Mutating a minibinder against an Algoriphagus lipocalin-like protein

The target is a lipocalin-like domain-containing protein from Algoriphagus.

Target sequence: MRFLFLLILLIDPSALLGKWTLTFAEANFNLVNSAAFKSTPKDQQDEILEVNELYLNNAYYEFKKDTVYWTDVNAKEKEVVFKKGKWMIIGDTLRIFDYDKIYTYNYLIKLNGREDELQTRMIFPNGDIARSKETYKKE

Starting binder sequence: SEEERERIRAQADSARRRLKKMKDTTSRLRQAILYLLEKLLEDIDDDDFDEDELDDAADQLAFIKRLLRRLMNR

Modelled complex:
């Protein structure tokens, strides 16, 4: 029965193919509504909000067979940065190798094919899993 | 747990130290991130800080580290 349980937990990589646009970022939402943020001087709040809005309005992942395209933000230049990398699924972990930075990101994912919804939670290098999640909708 | 609390505190302290060493001390985003880190460290030391708040602090720290990376273009 061990292999049957593994098969139930496996995510079909073909289900990720396509473009997924960010619809909710829990960490961003929680931060801007926090007491600490609200007590921050207004002009400093605006700096954070500008970076957050740039991310939130432009965040996506587009998965092709072996290549993934996504966005990040350069906060100093206040520009969207277009990223490219390699991806694979290991169990319920999405691994993305960033070609530009020679770096690997790991995310615990949950895919709801019925609603075309992808949820991600970052896995830090030390193995800890972020409590907050990001939610994406398939285009 | 106390072990998780100490780990989060150490990571926040490390981020604060790195941010304070930045040469451009006039950046408003740097100042904002420093303010949030100081508040996070203050909250972690509060006597009534519980496990739900600890989970929130861990997520806030992760977000702050992403802001720092975006500031430093890394």

All structures and binding effects described here are predicted by computation, and none has been measured in a laboratory.

1. Would you expect the binder mutations Ala32→Ile and Lys39→Arg to destabilise the complex? Yes, it is likely less stable than with the reference, meaning the best design so far, here the starting binder. In helix 2, Ala32 lies against target Gln44 and Ile48, and Lys39 against target Ala36. The variant has no reliable placement on the target. Branched isoleucine may crowd its site, though arginine could also be responsible.

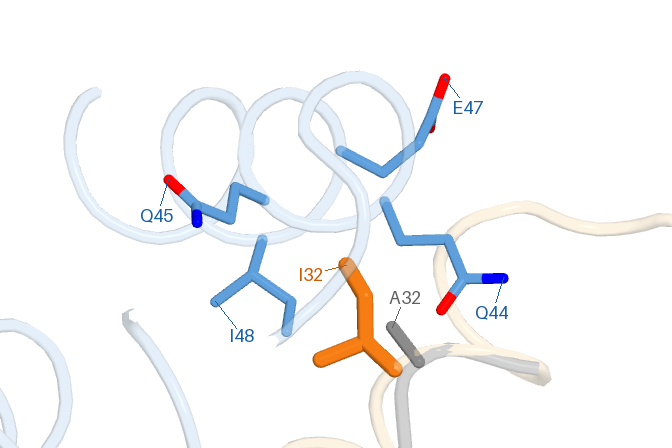
Ala32→Ile laid onto the reference pose near Gln44, Glu47 and Ile48, with the old side chain gray, the new one orange and target residues blue. Each close-up shows one of several predicted models, with close polar atoms joined by dashes; the text follows the consensus of the predictions, so the two can differ.

2. Are Gln11→Asn and Arg28→Tyr likely to make the binder stickier? No, likely less sticky. Gln11 in helix 1 only grazes target Asn126, while Arg28 in helix 2 forms a salt bridge with target Asp43 and rests on Glu47. A bulky ring may fit this spot poorly, but the variant's binding mode is too uncertain to say.

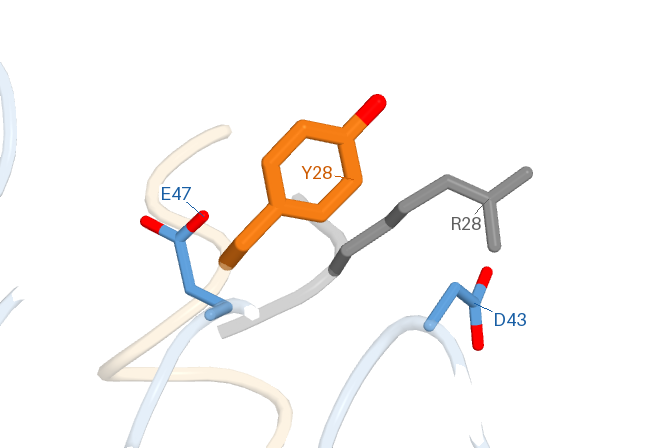
Arg28→Tyr beside target Asp43 and Glu47.

3. How would you describe the impact of Arg69→Pro on binding? Negative, most likely. Arg69 in helix 3 hardly reaches target Tyr105, yet the variant has no dependable docked position. Proline lacks a backbone NH, so it probably distorts the helix next to binder Arg70, which does engage the target.

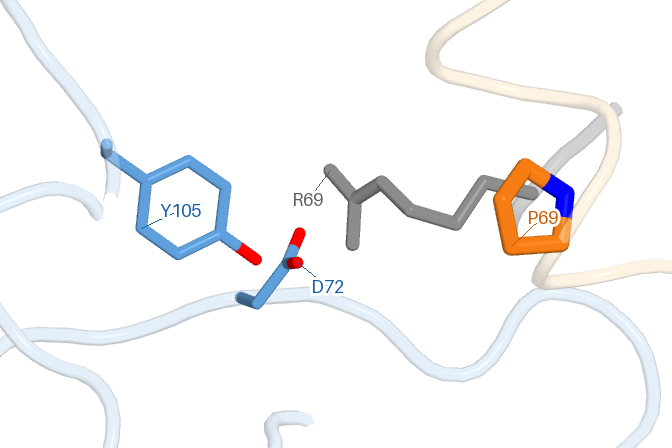
Arg69→Pro laid onto the reference pose near target Asp72 and Tyr105.

4. If we make Arg66→His and Arg70→Asn in helix 3, do we lose affinity? Yes, predicted affinity falls. Arg66 just brushes target Met122. Arg70 lies against target Tyr55 and Val73, pairs with Asp72 and makes a backbone hydrogen bond to Ala75. Asparagine may be too short to cover that surface, although the mutations are not separated and no clear pose emerges.

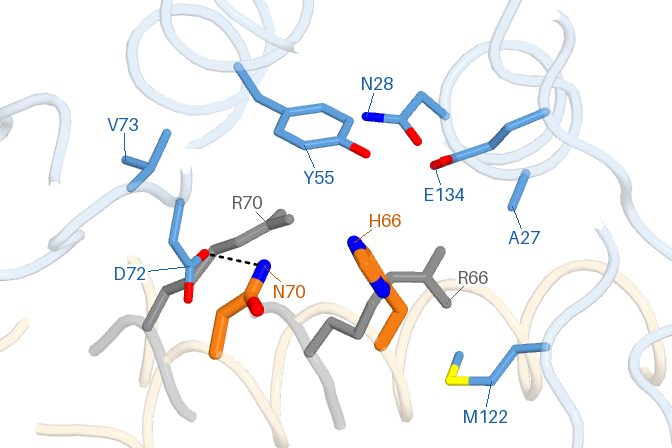
Arg70→Asn and Arg66→His among target Asn28, Tyr55, Asp72, Val73 and Met122.

5. Is binding preserved in the variant with Leu67→Lys and Arg70→Ser? No, it is predicted to be reduced, and the binder's placement becomes uncertain. In helix 3, lysine puts a charge where Leu67 meets nonpolar target Val51, and serine removes most of the side chain covering target Tyr55 and Val73. Either could be costly.

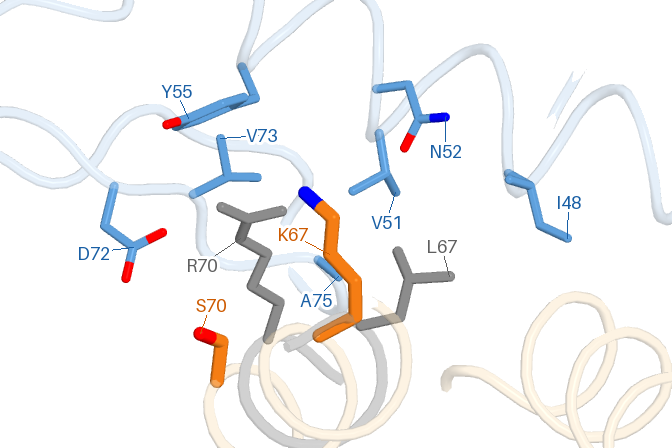
Arg70→Ser and Leu67→Lys laid onto the reference pose near target Val51, Tyr55, Asp72 and Val73.

6. Would you expect Arg70→Phe and Arg74→Ala to destabilise the complex? No, it is likely stabilised. Phe70 gives up the salt bridge but lies against target Val51, Tyr55, Asp72 and Val73, keeping the backbone bond to Ala75. At the binder's tail, Ala74 touches target Lys76 in place of a backbone bond to Lys101. Binder Arg69 and Asn73 also pick up target Asp72. Position 70 seems to need bulk more than charge, though Ala74 may share the credit. Both mutations enter the reference.

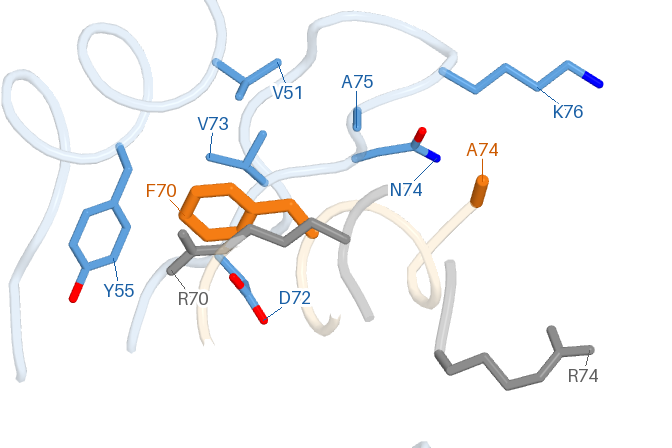
Arg70→Phe and Arg74→Ala with target Val51, Tyr55, Asp72, Val73, Ala75 and Lys76.

7. Are Arg7→Lys, Ala32→Asn and Asp59→Tyr likely to make the binder stickier? No, likely far less sticky, with no trustworthy pose. In the reference, Arg7 in helix 1 pairs with target Asp128, Ala32 sits against target Gln44 and Ile48, and Asp59 in helix 3 bonds to the backbone of target Ser132. Lysine keeps its charge, so crowding at 32 or 59 is the more plausible explanation.

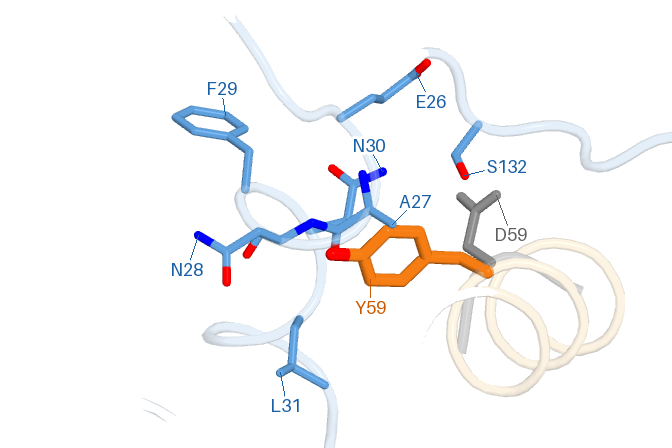
Asp59→Tyr laid onto the reference pose near target Ala27, Asn30 and Ser132.

8. How would you describe the impact of Ala32→Gly on binding? Positive, most likely. Without the methyl group, this position only skims target Thr40, Gln44 and Ile48, but binder Leu29 now reaches Ile48 and binder Gln31 reaches Gln44. Glycine usually weakens a helix, yet here it may let helix 2 settle closer to the target. Gly32 is carried forward.

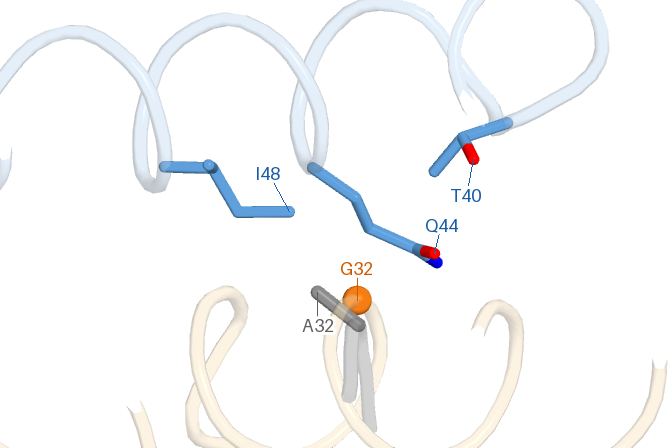
Ala32→Gly facing target Thr40, Gln44 and Ile48.

9. If we make Ala58→Asn and Lys65→Thr in helix 3, do we lose affinity? No, the predicted gain is large. Ala58 scarcely met target Phe124, whereas Asn58 hydrogen-bonds to the backbone of target Ile129 and Arg131 and lies against Ala130. An amide suits exposed backbone because it both donates and accepts hydrogen bonds. Thr65 rests on target Met122, where lysine had no lasting contact, and binder Gln11 and Leu61 gain target Phe124. The reference takes both mutations, whose separate contributions are unknown.

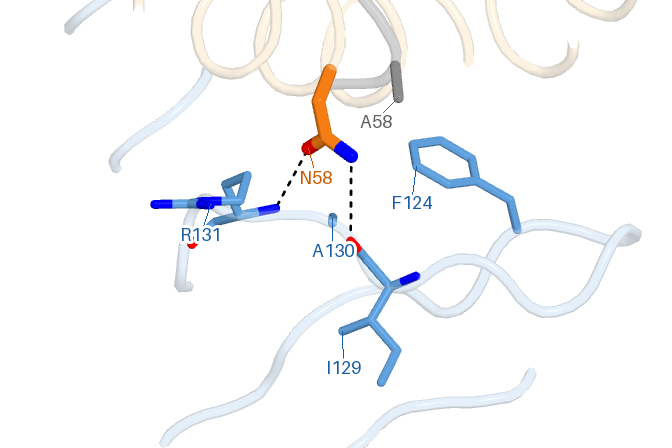
Ala58→Asn beside target Phe124, Ile129, Ala130 and Arg131.

10. Is binding preserved in the Gln11→His variant? Yes, it is predicted to be essentially preserved. Both side chains reach from helix 1 to target Phe124, so the histidine ring appears to add little. The reference keeps Gln11.

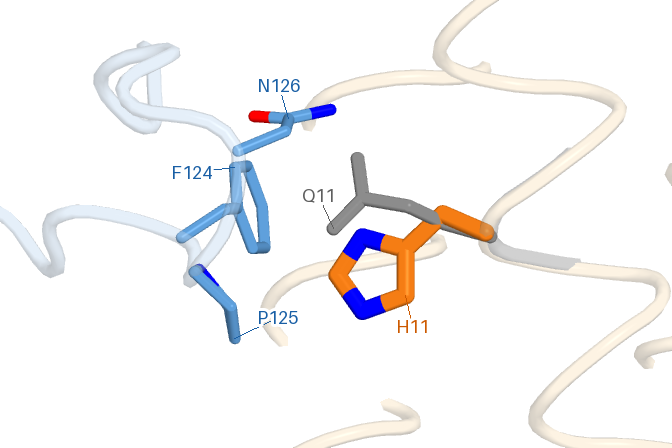
Gln11→His near target Phe124, Pro125 and Asn126.

11. Would you expect Leu29→Ser and Phe63→Arg to destabilise the complex? Yes, it is likely much less stable, and no convincing arrangement is found. Leu29 in helix 2 covers target Ile48 and Val51. Phe63 in helix 3 nestles among target Ala27, Asn28, Leu31, Ile48 and Asn52. Shrinking the first and charging the second probably strips hydrophobic packing from around Ile48.

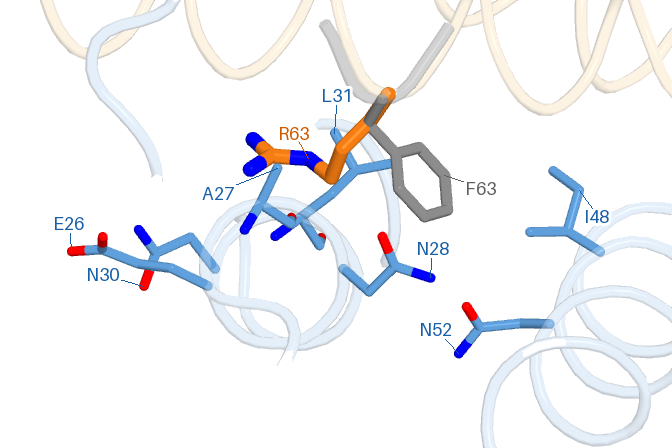
Phe63→Arg laid onto the reference pose among target Ala27, Asn28, Leu31, Ile48 and Asn52.

12. Are Arg28→Ile, Asp59→Ser and Arg66→Asn likely to make the binder stickier? Yes, likely stickier. Ile28 loses the salt bridge to target Asp43 but lies along Asp43, Gln44 and Glu47. Ser59 gives up hydrogen bonds to target Asn30 and Ser132. Asn66 gives up a hydrogen bond to target Asn28, packing on Tyr55 and a salt bridge to Glu134. These losses do not explain the gain, though compact isoleucine may fit the target helix better. All three mutations join the reference.

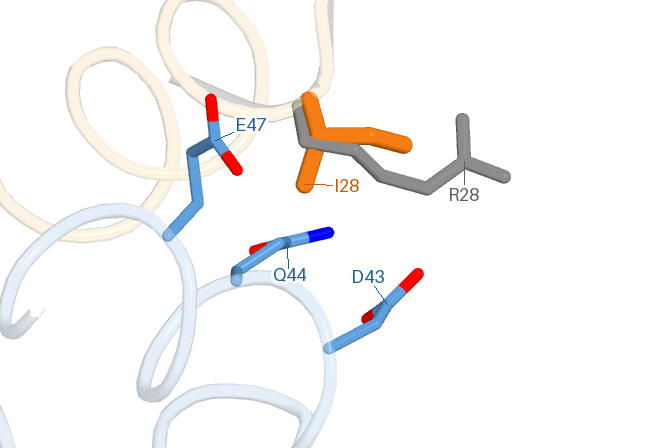
Arg28→Ile against target Asp43, Gln44 and Glu47.

13. How would you describe the impact of Asp55→Asn on binding? Negligible, most likely. This helix 3 position trades a salt bridge with target Arg131 for a hydrogen bond to it. Binder Glu51 now pairs with that arginine, which may compensate. Asp55 stays.

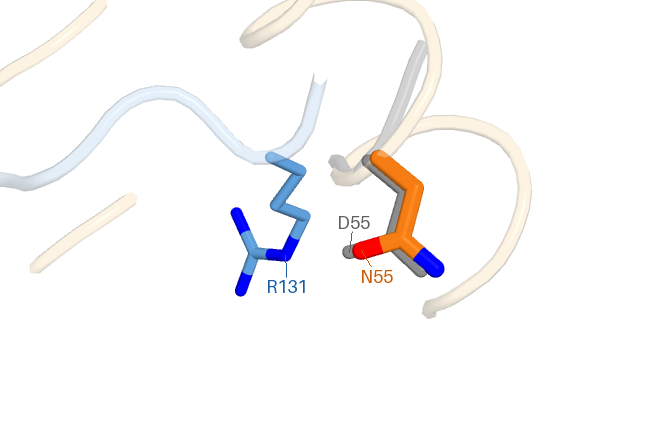
Asp55→Asn next to target Arg131.

14. If we make Tyr35→Phe, do we lose affinity? No, predicted affinity is kept. Removing the hydroxyl ends the hydrogen bonding from this helix 2 residue to target Ser39, but the ring still covers Ser39, Thr40 and Pro41. Ring packing therefore seems to matter more than the hydroxyl. The reference retains Tyr35.

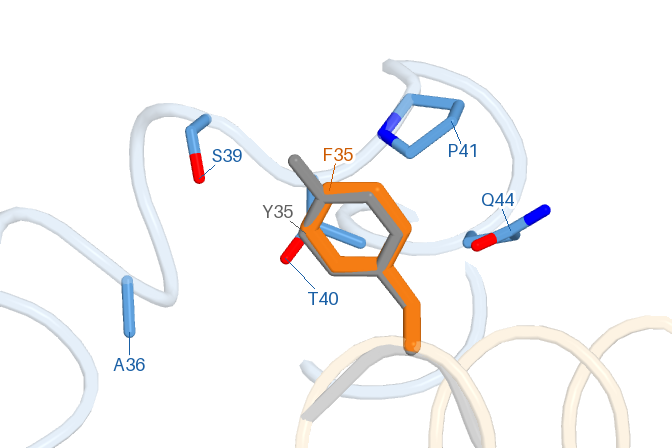
Tyr35→Phe beside target Ser39, Thr40 and Pro41.

15. Is binding preserved with Gln31→Lys, Tyr35→Phe and Leu67→Gln? Yes, essentially preserved in the prediction. In helix 2, Lys31 still touches target Gln44 but loses the hydrogen bond, and Phe35 keeps its ring contacts. In helix 3, Gln67 exchanges packing on target Ile48 for a hydrogen bond to Asn52, while binder Ile33 reaches Ile48. The trades appear to balance, and the reference is unchanged.

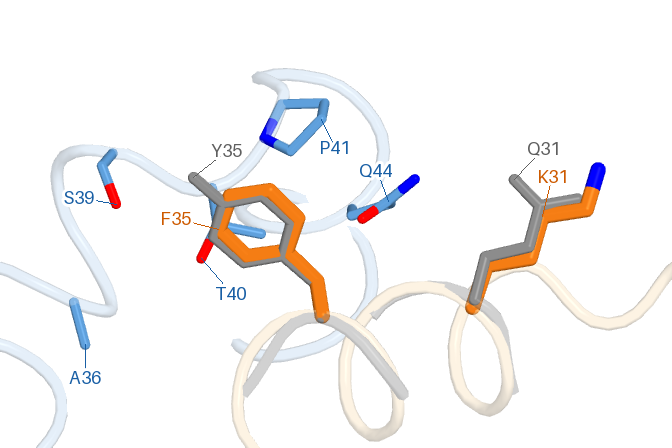
Tyr35→Phe and Gln31→Lys near target Ser39, Thr40, Pro41 and Gln44.

16. Would you expect Tyr35→Phe, Leu61→Gln and Leu67→Gln to destabilise the complex? Yes, it is likely strongly destabilised. Gln61 in helix 3 still touches target Phe124, but a polar amide is a poorer partner for that ring than leucine. Phe35 loses target Pro41, Gln67 only grazes target Val51 and Asn52, and binder Asn58 loses its bond to target Ile129. Gln61 is the main suspect because the other mutations were tolerated in variant 15, although that variant also carried Lys31.

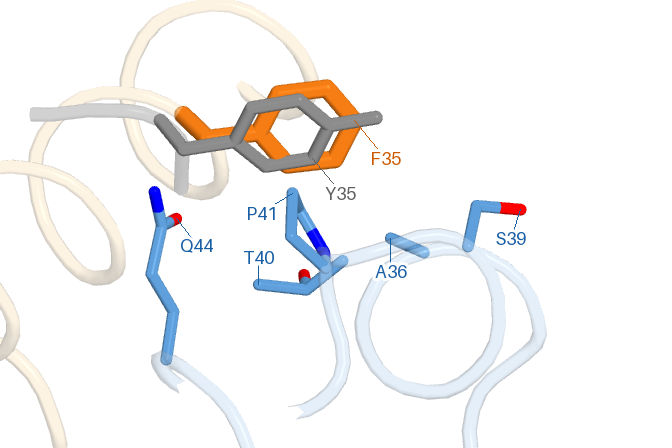
Tyr35→Phe near target Ala36, Ser39, Thr40 and Pro41.

17. Is Ser59→Asp likely to make the binder stickier? No, likely unchanged. Aspartate restores hydrogen bonds to target Asn30 and Ser132, which serine hardly reaches, while binder Gln60 loses target Leu31. The bonds seem to offer little net benefit, suggesting that the gain in variant 12 came from position 28, position 66 or both. Ser59 remains.

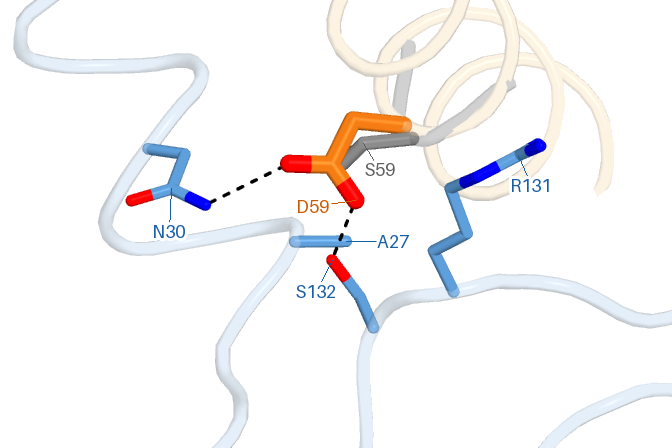
Ser59→Asp near target Ala27, Asn30 and Ser132.

18. How would you describe the impact of Ile28→Gln, Gly32→Trp and Ala62→Leu on binding? Strongly negative, most likely, with no credible pose. Glutamine replaces the isoleucine lying along target Asp43, Gln44 and Glu47, and leucine enlarges a helix 3 residue already touching target Phe124. Tryptophan probably cannot fit against target Gln44 and Ile48. Its effect is not isolated, but every variant that enlarges position 32 fares worse.

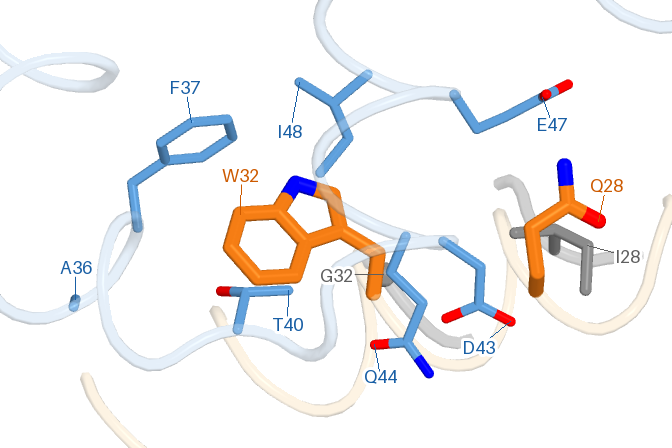
Ile28→Gln and Gly32→Trp laid onto the reference pose near target Thr40, Asp43, Gln44, Glu47 and Ile48.

19. If we make Thr26→Ala, do we lose affinity? Yes, predicted affinity falls sharply. Neither residue makes lasting contact with the target from this binder loop, so contacts do not explain the result. Threonine may cap or position helix 2, which begins just after it. The reference keeps Thr26.

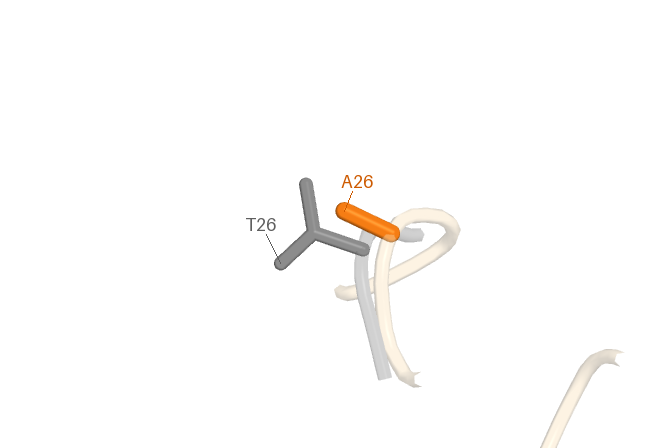
Thr26→Ala, with no target residue close enough to be drawn.

The best design overall is variant 12, predicted to bind far better than the starting binder and with a confidently modelled interface. It carries Arg28→Ile, Ala32→Gly, Ala58→Asn, Asp59→Ser, Lys65→Thr, Arg66→Asn, Arg70→Phe and Arg74→Ala.

Final binder sequence: SEEERERIRAQADSARRRLKKMKDTTSILRQGILYLLEKLLEDIDDDDFDEDELDDANSQLAFITNLLRFLMNA

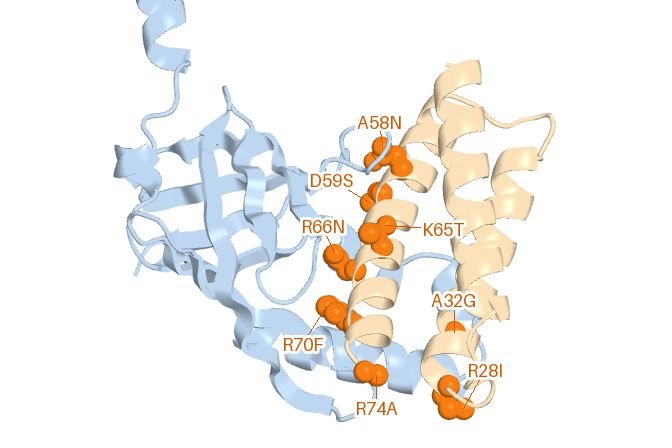
The whole final complex, with the target pale blue, the binder pale orange and side chains that differ from the start as orange spheres.

The predictions favor a binder whose second and third helices pack closely against this target. In helix 2, that means isoleucine at 28 along target Asp43 to Glu47, leucine at 29 against Ile48, glycine at 32 and an aromatic ring at 35 over Ser39 to Pro41. In helix 3, it means phenylalanine at 63 near target Leu31 and Ile48, and another at 70 against Val51 and Tyr55. Binder Leu61 and Ala62 cover target Phe124, Thr65 meets Met122, and Asn58 bonds to the backbone of Ile129 and Arg131. Many of these preferences come from combined mutations and remain inferences.

The side-chain hydrogen bonds at binder positions 35 and 59 and the charge at 55 appear individually dispensable. The predictions argue against proline at 69 and alanine in place of Thr26 and, less directly, against larger residues at 32, polar ones at 29, 61 or 63, and small ones at 70.